# Engineering an antibody Fv against a DUF952 domain-containing protein

The target is a DUF952 domain-containing protein from the Terrabacteria group: MAFDRSATGLMHSTFHLVPRDTWLAREAGVLPAEPYVAASLVTEGFVHCTDGLDELGPTFDRHYSSDPAAFFALTIDLDALDVPWRFDAPGSPYPHIYGPIIRSAILYCSRVDRTPDGRFAGLEPVSEHS

The starting Fv, with VH and VL each numbered sequentially, is: VH: EVQLLESGPELVRLGASVKVSCKASGYTFTGYYMYWVKQSHGKSLEWIGYIYPNDDFTSYNQKFKGKATLTVDKSSSTAFMHLNSLTSEDSAVYYCARSGITETTSYPMAYWGQGTSVTVSS VL: DIVMTQAAPSVPVTPGESVSISCRSSKSLYHPLFGNMLYWFLQRPGQSPQLLIYRASNRVSGVPDRFSGSGSGTAFTLRISKVEAEDVGVYYCMQQDGDLYTFGGGTKLDVK

Every structure and outcome described here is computed, and none comes from a measurement.

## CDR1 and CDR3 of both chains

The first mutant combines VH p.Gly31Leu and VL p.Pro32Glu, one in each CDR1, and ranks about level with the starting Fv. VH Gly31 only grazes target Arg114, whereas leucine rests against target Pro116. VL Glu32 keeps proline's contact with target Tyr108 and adds a hydrogen bond to it. The starting Fv remains the parent sequence, the best design so far and the basis of the next mutant.

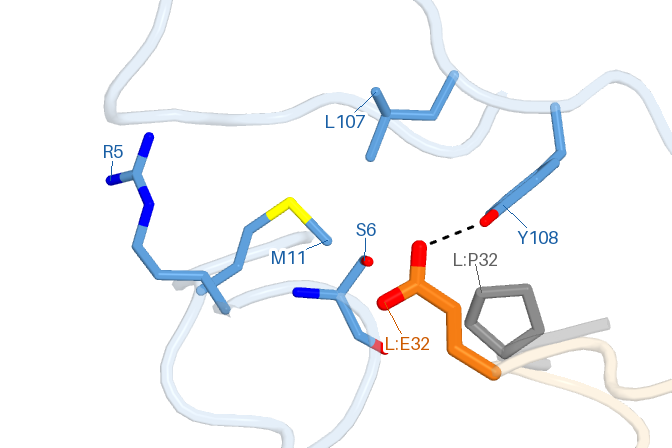
VL p.Pro32Glu, with the old side chain in gray, the new one in orange, and target residues, including Met11, Leu107 and Tyr108, in blue. Here and below, any dashes link polar atoms that lie close in one sampled model; the discussion ignores those that don't recur across predictions.

VH p.Tyr32Lys, in CDR-H1, is predicted to be severely damaging. Tyrosine scarcely reaches target Pro116, while lysine hydrogen-bonds to the backbone of target Arg114. However, VL Asp97 and Asp99 lose their backbone hydrogen bonds to target Ser127, suggesting that the local gain comes at a cost elsewhere.

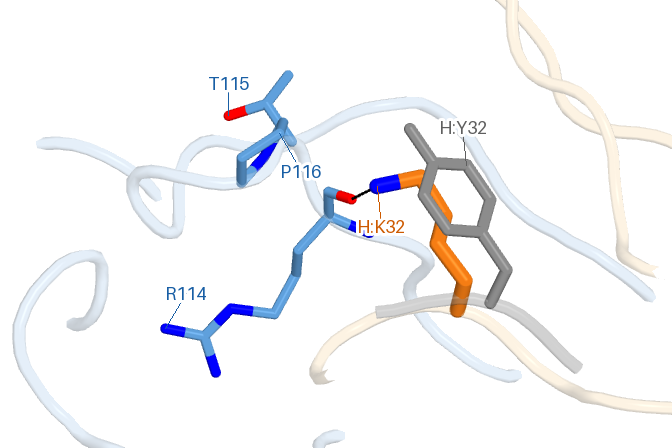
VH p.Tyr32Lys beside target Arg114, Thr115 and Pro116.

Pairing VH p.Ser106Lys with VL p.Gly98Phe, in the CDR3 loops, gives a much poorer predicted binder. Lysine replaces serine's hydrogen bond to target Asp113 with a salt bridge, and phenylalanine lies against target Tyr108, Pro125 and Val126, where glycine makes little contact. The pose shifts, VH Tyr35 loses its hydrogen bond to target Arg111, and VH Phe57 leaves target Leu24. Either substitution could be responsible.

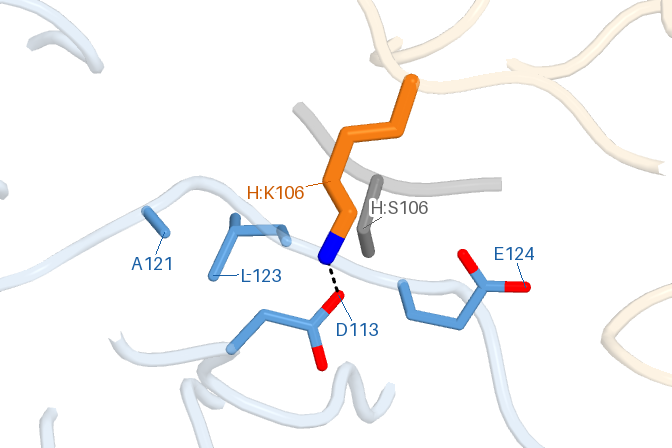
VH p.Ser106Lys with target Asp113, Ala121, Leu123 and Glu124.

A mutant carrying VH p.Met109Phe in CDR-H3 together with VL p.Pro32Glu ranks better. VL Glu32 again hydrogen-bonds to target Tyr108, which proline's side chain cannot do. Neither residue at VH 109 touches the target consistently, and the backbone hydrogen bond between VH Thr105 and target Ala121 disappears. The contacts do not establish which substitution deserves the credit, and both enter the parent sequence.

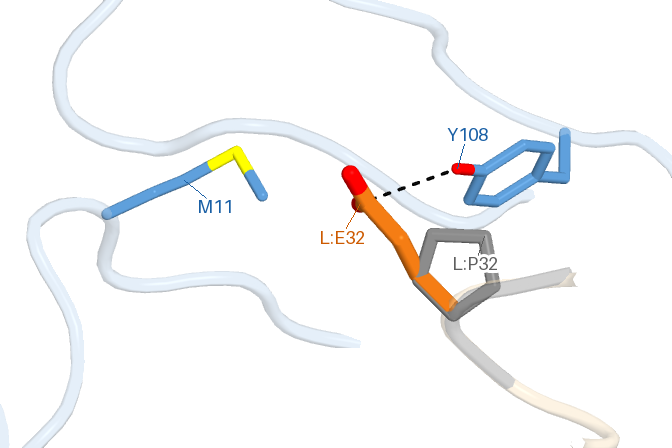
VL p.Pro32Glu near target Met11 and Tyr108.

## The VH contacts with target Asp113, Arg111 and Arg20

On its own, VH p.Ser106Arg ranks far worse than the new parent sequence. Arginine forms a salt bridge with target Asp113 in place of serine's hydrogen bond. VH Tyr33 gains hydrogen bonds to target Arg111 and Asp113, while VH Tyr35 loses its bond to that arginine. Despite its complementary charge, the long side chain appears to disturb the surrounding polar network.

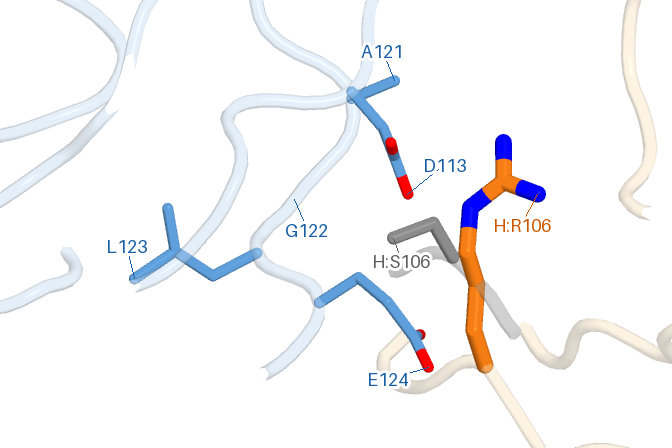
VH p.Ser106Arg with target Asp113 and Ala121 through Glu124.

The CDR-H1 substitution VH p.Tyr33Glu is predicted to be highly damaging. Tyrosine lies against target Arg111, and although glutamate might seem a natural partner for arginine, the mutant cannot be placed reliably on the target. The broad aromatic surface probably matters more here than an opposite charge.

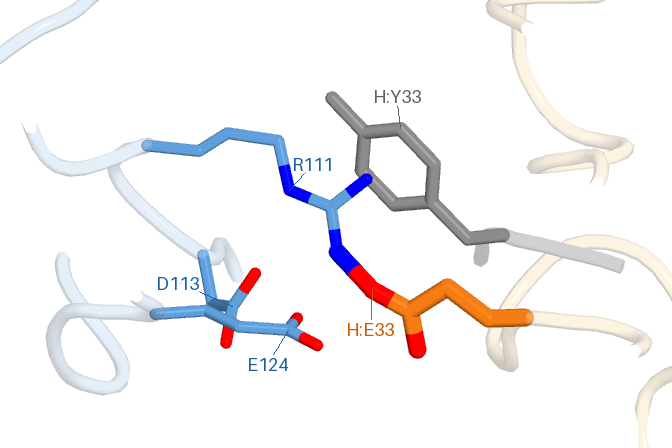
VH p.Tyr33Glu with target Arg111, Asp113 and Glu124.

In CDR-H2, VH p.Phe57Leu yields a far poorer predicted binder. Phenylalanine spans the target's helical residues Arg20 and Leu24, but leucine reaches only Arg20. A backbone hydrogen bond from VH Tyr107 to target Glu124 also goes. Hydrophobicity seems insufficient without the ring's reach.

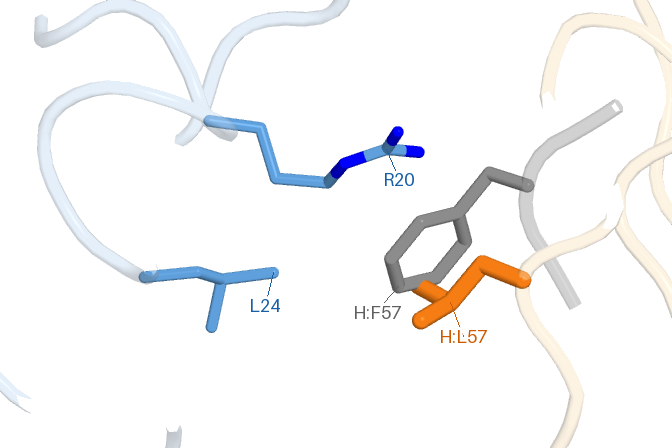
VH p.Phe57Leu beside target Arg20 and Leu24.

## The VH loops around target Pro116, Ala121 and Pro68

VH p.Tyr32Met is predicted to be advantageous. In the current parent sequence, tyrosine rests on target Pro116, whereas methionine merely brushes target Arg114. The gains appear in CDR-H3, where VH Ile101 meets target Thr115 and VH Thr105 recovers its backbone bond to target Ala121. A flexible side chain without lysine's charge may help the loops settle together. Methionine is carried forward.

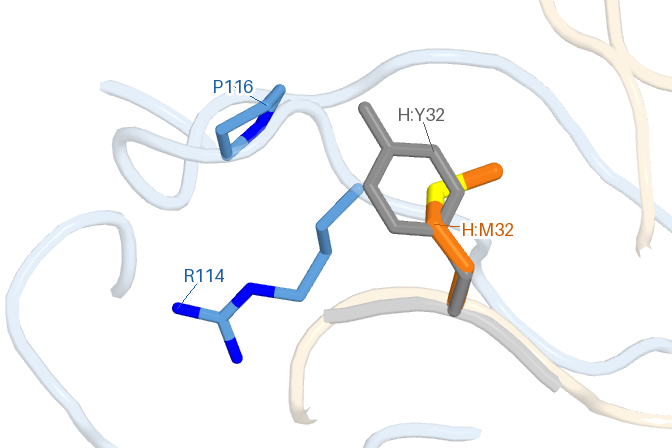
VH p.Tyr32Met near target Arg114 and Pro116.

With VH p.Glu103Asn in CDR-H3, the ranking is essentially unchanged. Neither side chain makes lasting contact with the target, which may explain why removing the charge matters little. The parent sequence keeps glutamate.

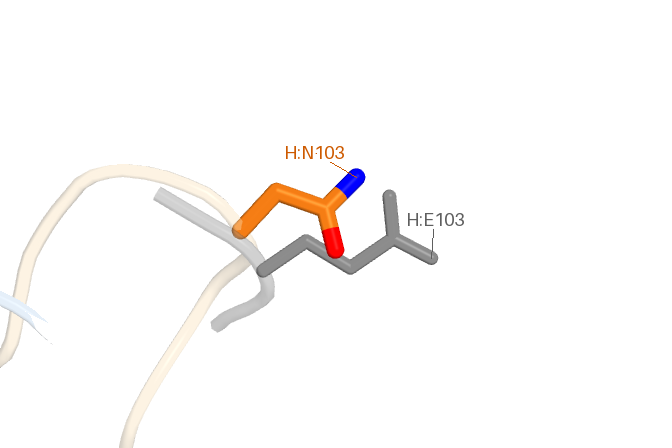
VH p.Glu103Asn, with no target residue near enough to be drawn.

The mutant VH p.Ser106Asn ranks worse. Asparagine preserves the hydrogen bond to target Asp113, bonds with the backbone at target Ala121 and Leu123, and touches target Glu124. In exchange, the recently gained contacts of VH Ile101 and Thr105 vanish, as does the salt bridge between VL Arg55 and target Glu124. Even a modest enlargement may displace neighboring interactions.

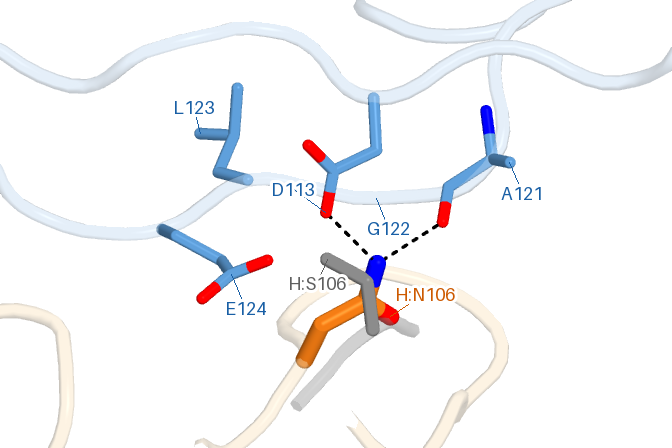
VH p.Ser106Asn with target Asp113 and Ala121 through Glu124.

Introduced alone, VH p.Gly31Leu makes a better predicted binder and joins the parent sequence. In place of glycine's glancing contact with target Arg114, leucine now sits against target Pro68. VH Met32 gains contacts with target Thr115 and Pro116, and VH Tyr52 hydrogen-bonds to the backbone of target Pro68. In the first mutant, this leucine meets target Pro116 instead, so its value probably depends on its neighbors, perhaps VH Met32.

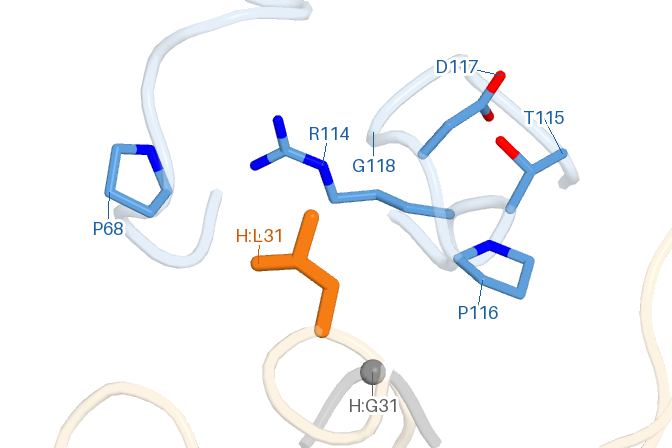
VH p.Gly31Leu with target Pro68 and Arg114 through Gly118.

VH p.Tyr52Ser, in CDR-H2, ranks far worse. Tyrosine both bonds to the backbone of target Pro68 and leans on target Ala70, and with serine no dependable binding pose emerges. Serine retains a hydroxyl group but is presumably too short to do either job.

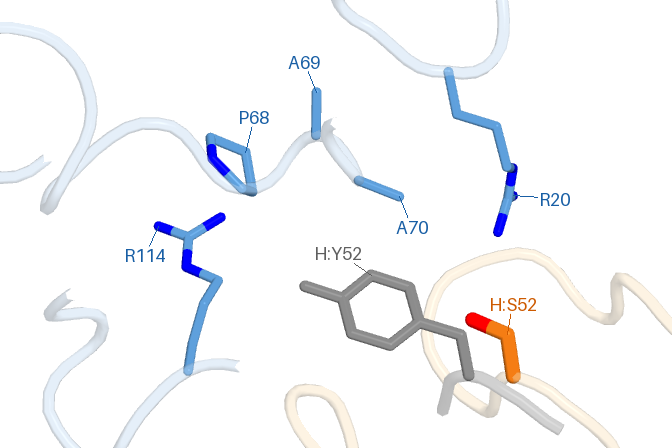
VH p.Tyr52Ser with target Arg20, Pro68, Ala69, Ala70 and Arg114.

## VH and VL along target Asp113 to Ser127

Back in CDR-H3, VH p.Ser106Trp is predicted to be damaging. Tryptophan covers target Asp113 and Glu124 but lacks serine's hydrogen bond. VH Thr105 and VL Arg55 lose their bonds to the target backbone at Ala121 and Leu123, respectively, and VL Leu33 moves from target Phe15 to Thr75 and Tyr108. Accommodating the ring seems to require adjustments in both chains.

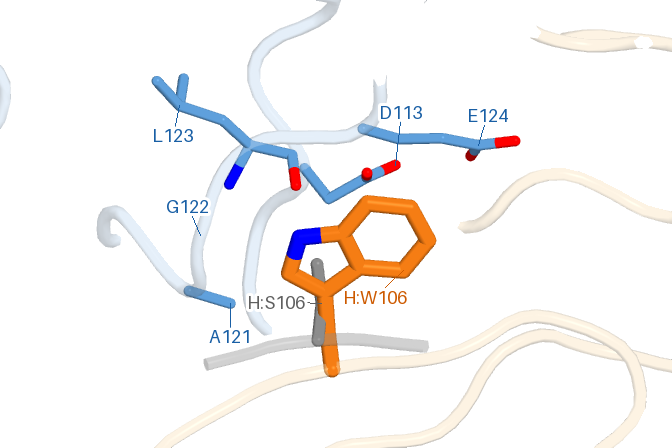
VH p.Ser106Trp with target Asp113 and Ala121 through Glu124.

Combining VH p.Ser106Arg with the reversion VL p.Glu32Pro produces a much poorer predicted binder. Arginine again forms a salt bridge with target Asp113, but also approaches the like charge of target Arg111. Proline gives up the hydrogen bond to target Tyr108, and VH Met32 loses contact with target Thr115 and Pro116. Since arginine alone ranks far worse in an earlier parent sequence, the reversion's contribution is uncertain.

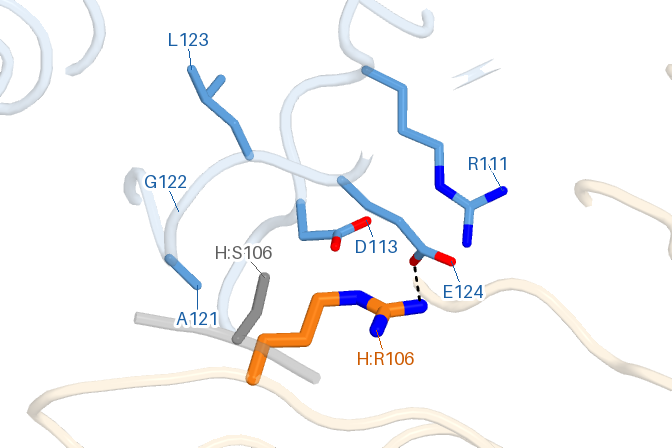
VH p.Ser106Arg with target Arg111, Asp113 and Ala121 through Glu124.

Together, VH p.Met32Ile and the CDR-L3 substitution VL p.Leu100Thr are predicted to be tolerated, with no clear gain. Isoleucine contacts target Thr115 and Pro116 as methionine does, suggesting that either nonpolar side chain can serve. Threonine keeps little of leucine's contact with target Ser127, and VL Asp99 loses a backbone bond to target Pro125. Neither substitution is retained.

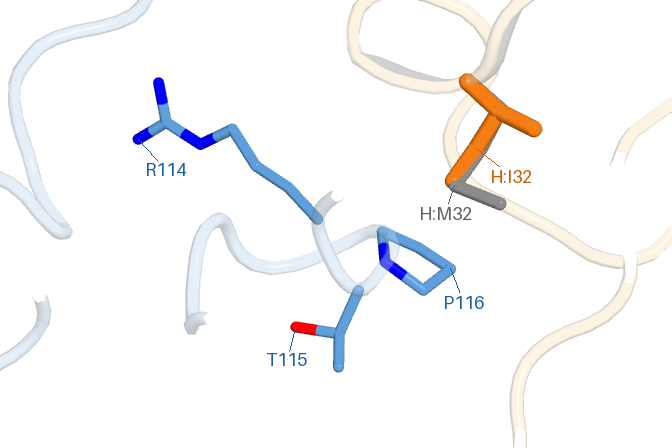
VH p.Met32Ile beside target Arg114, Thr115 and Pro116.

VH p.Ser106Met ranks worse than the parent sequence. Methionine touches target Asp113 without replacing serine's hydrogen bond. VH Thr105 loses its bond to target Ala121, and VL Arg55 its bonds to target Leu123 and Glu124. As with the other replacements here, extra bulk is a plausible cause.

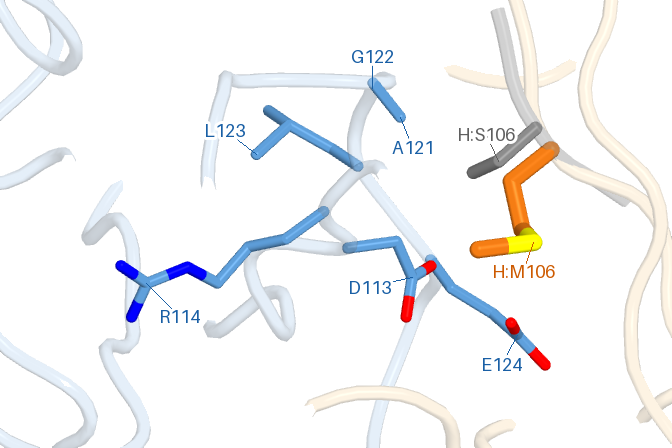
VH p.Ser106Met with target Asp113, Arg114 and Ala121 through Glu124.

## The whole interface

The best design carries VH p.Gly31Leu, p.Tyr32Met and p.Met109Phe with VL p.Pro32Glu. It ranks far better than the starting Fv, and its interface is predicted with confidence.

Its sequence is: VH: EVQLLESGPELVRLGASVKVSCKASGYTFTLMYMYWVKQSHGKSLEWIGYIYPNDDFTSYNQKFKGKATLTVDKSSSTAFMHLNSLTSEDSAVYYCARSGITETTSYPFAYWGQGTSVTVSS VL: DIVMTQAAPSVPVTPGESVSISCRSSKSLYHELFGNMLYWFLQRPGQSPQLLIYRASNRVSGVPDRFSGSGSGTAFTLRISKVEAEDVGVYYCMQQDGDLYTFGGGTKLDVK

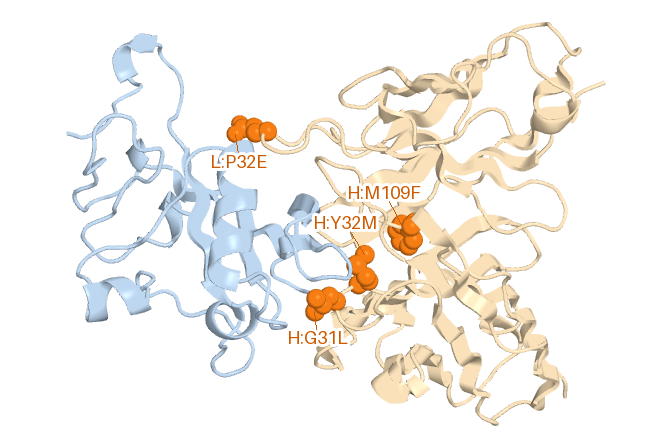
The final complex, with the target in pale blue, the Fv in pale orange, and side chains that differ from the start as orange spheres.

The predictions favor aromatic side chains at three VH positions: Tyr33 against target Arg111, Tyr52 at the target's Pro68 loop, and Phe57 across target Arg20 and Leu24. They also favor leucine at VH 31 and methionine, or probably isoleucine, at VH 32, offering nonpolar surfaces to target Pro68 and Pro116. At VH 106, a small serine hydrogen-bonded to target Asp113 is preferred to every larger residue tried.

In the modelled complex, VL Phe34, Arg55, Gln96 and Asp99 hold the target stretch from Leu123 to Ser127, although no mutant tests them directly. VL Glu32, bonded to target Tyr108, is favored in combination with VH Phe109.

The predictions argue against shrinking the three aromatic residues, enlarging VH 106, or placing a positive charge at VH 32 or 106. Against this target, an added hydrogen bond or salt bridge is a poor guide by itself, and must be weighed against the contacts lost elsewhere.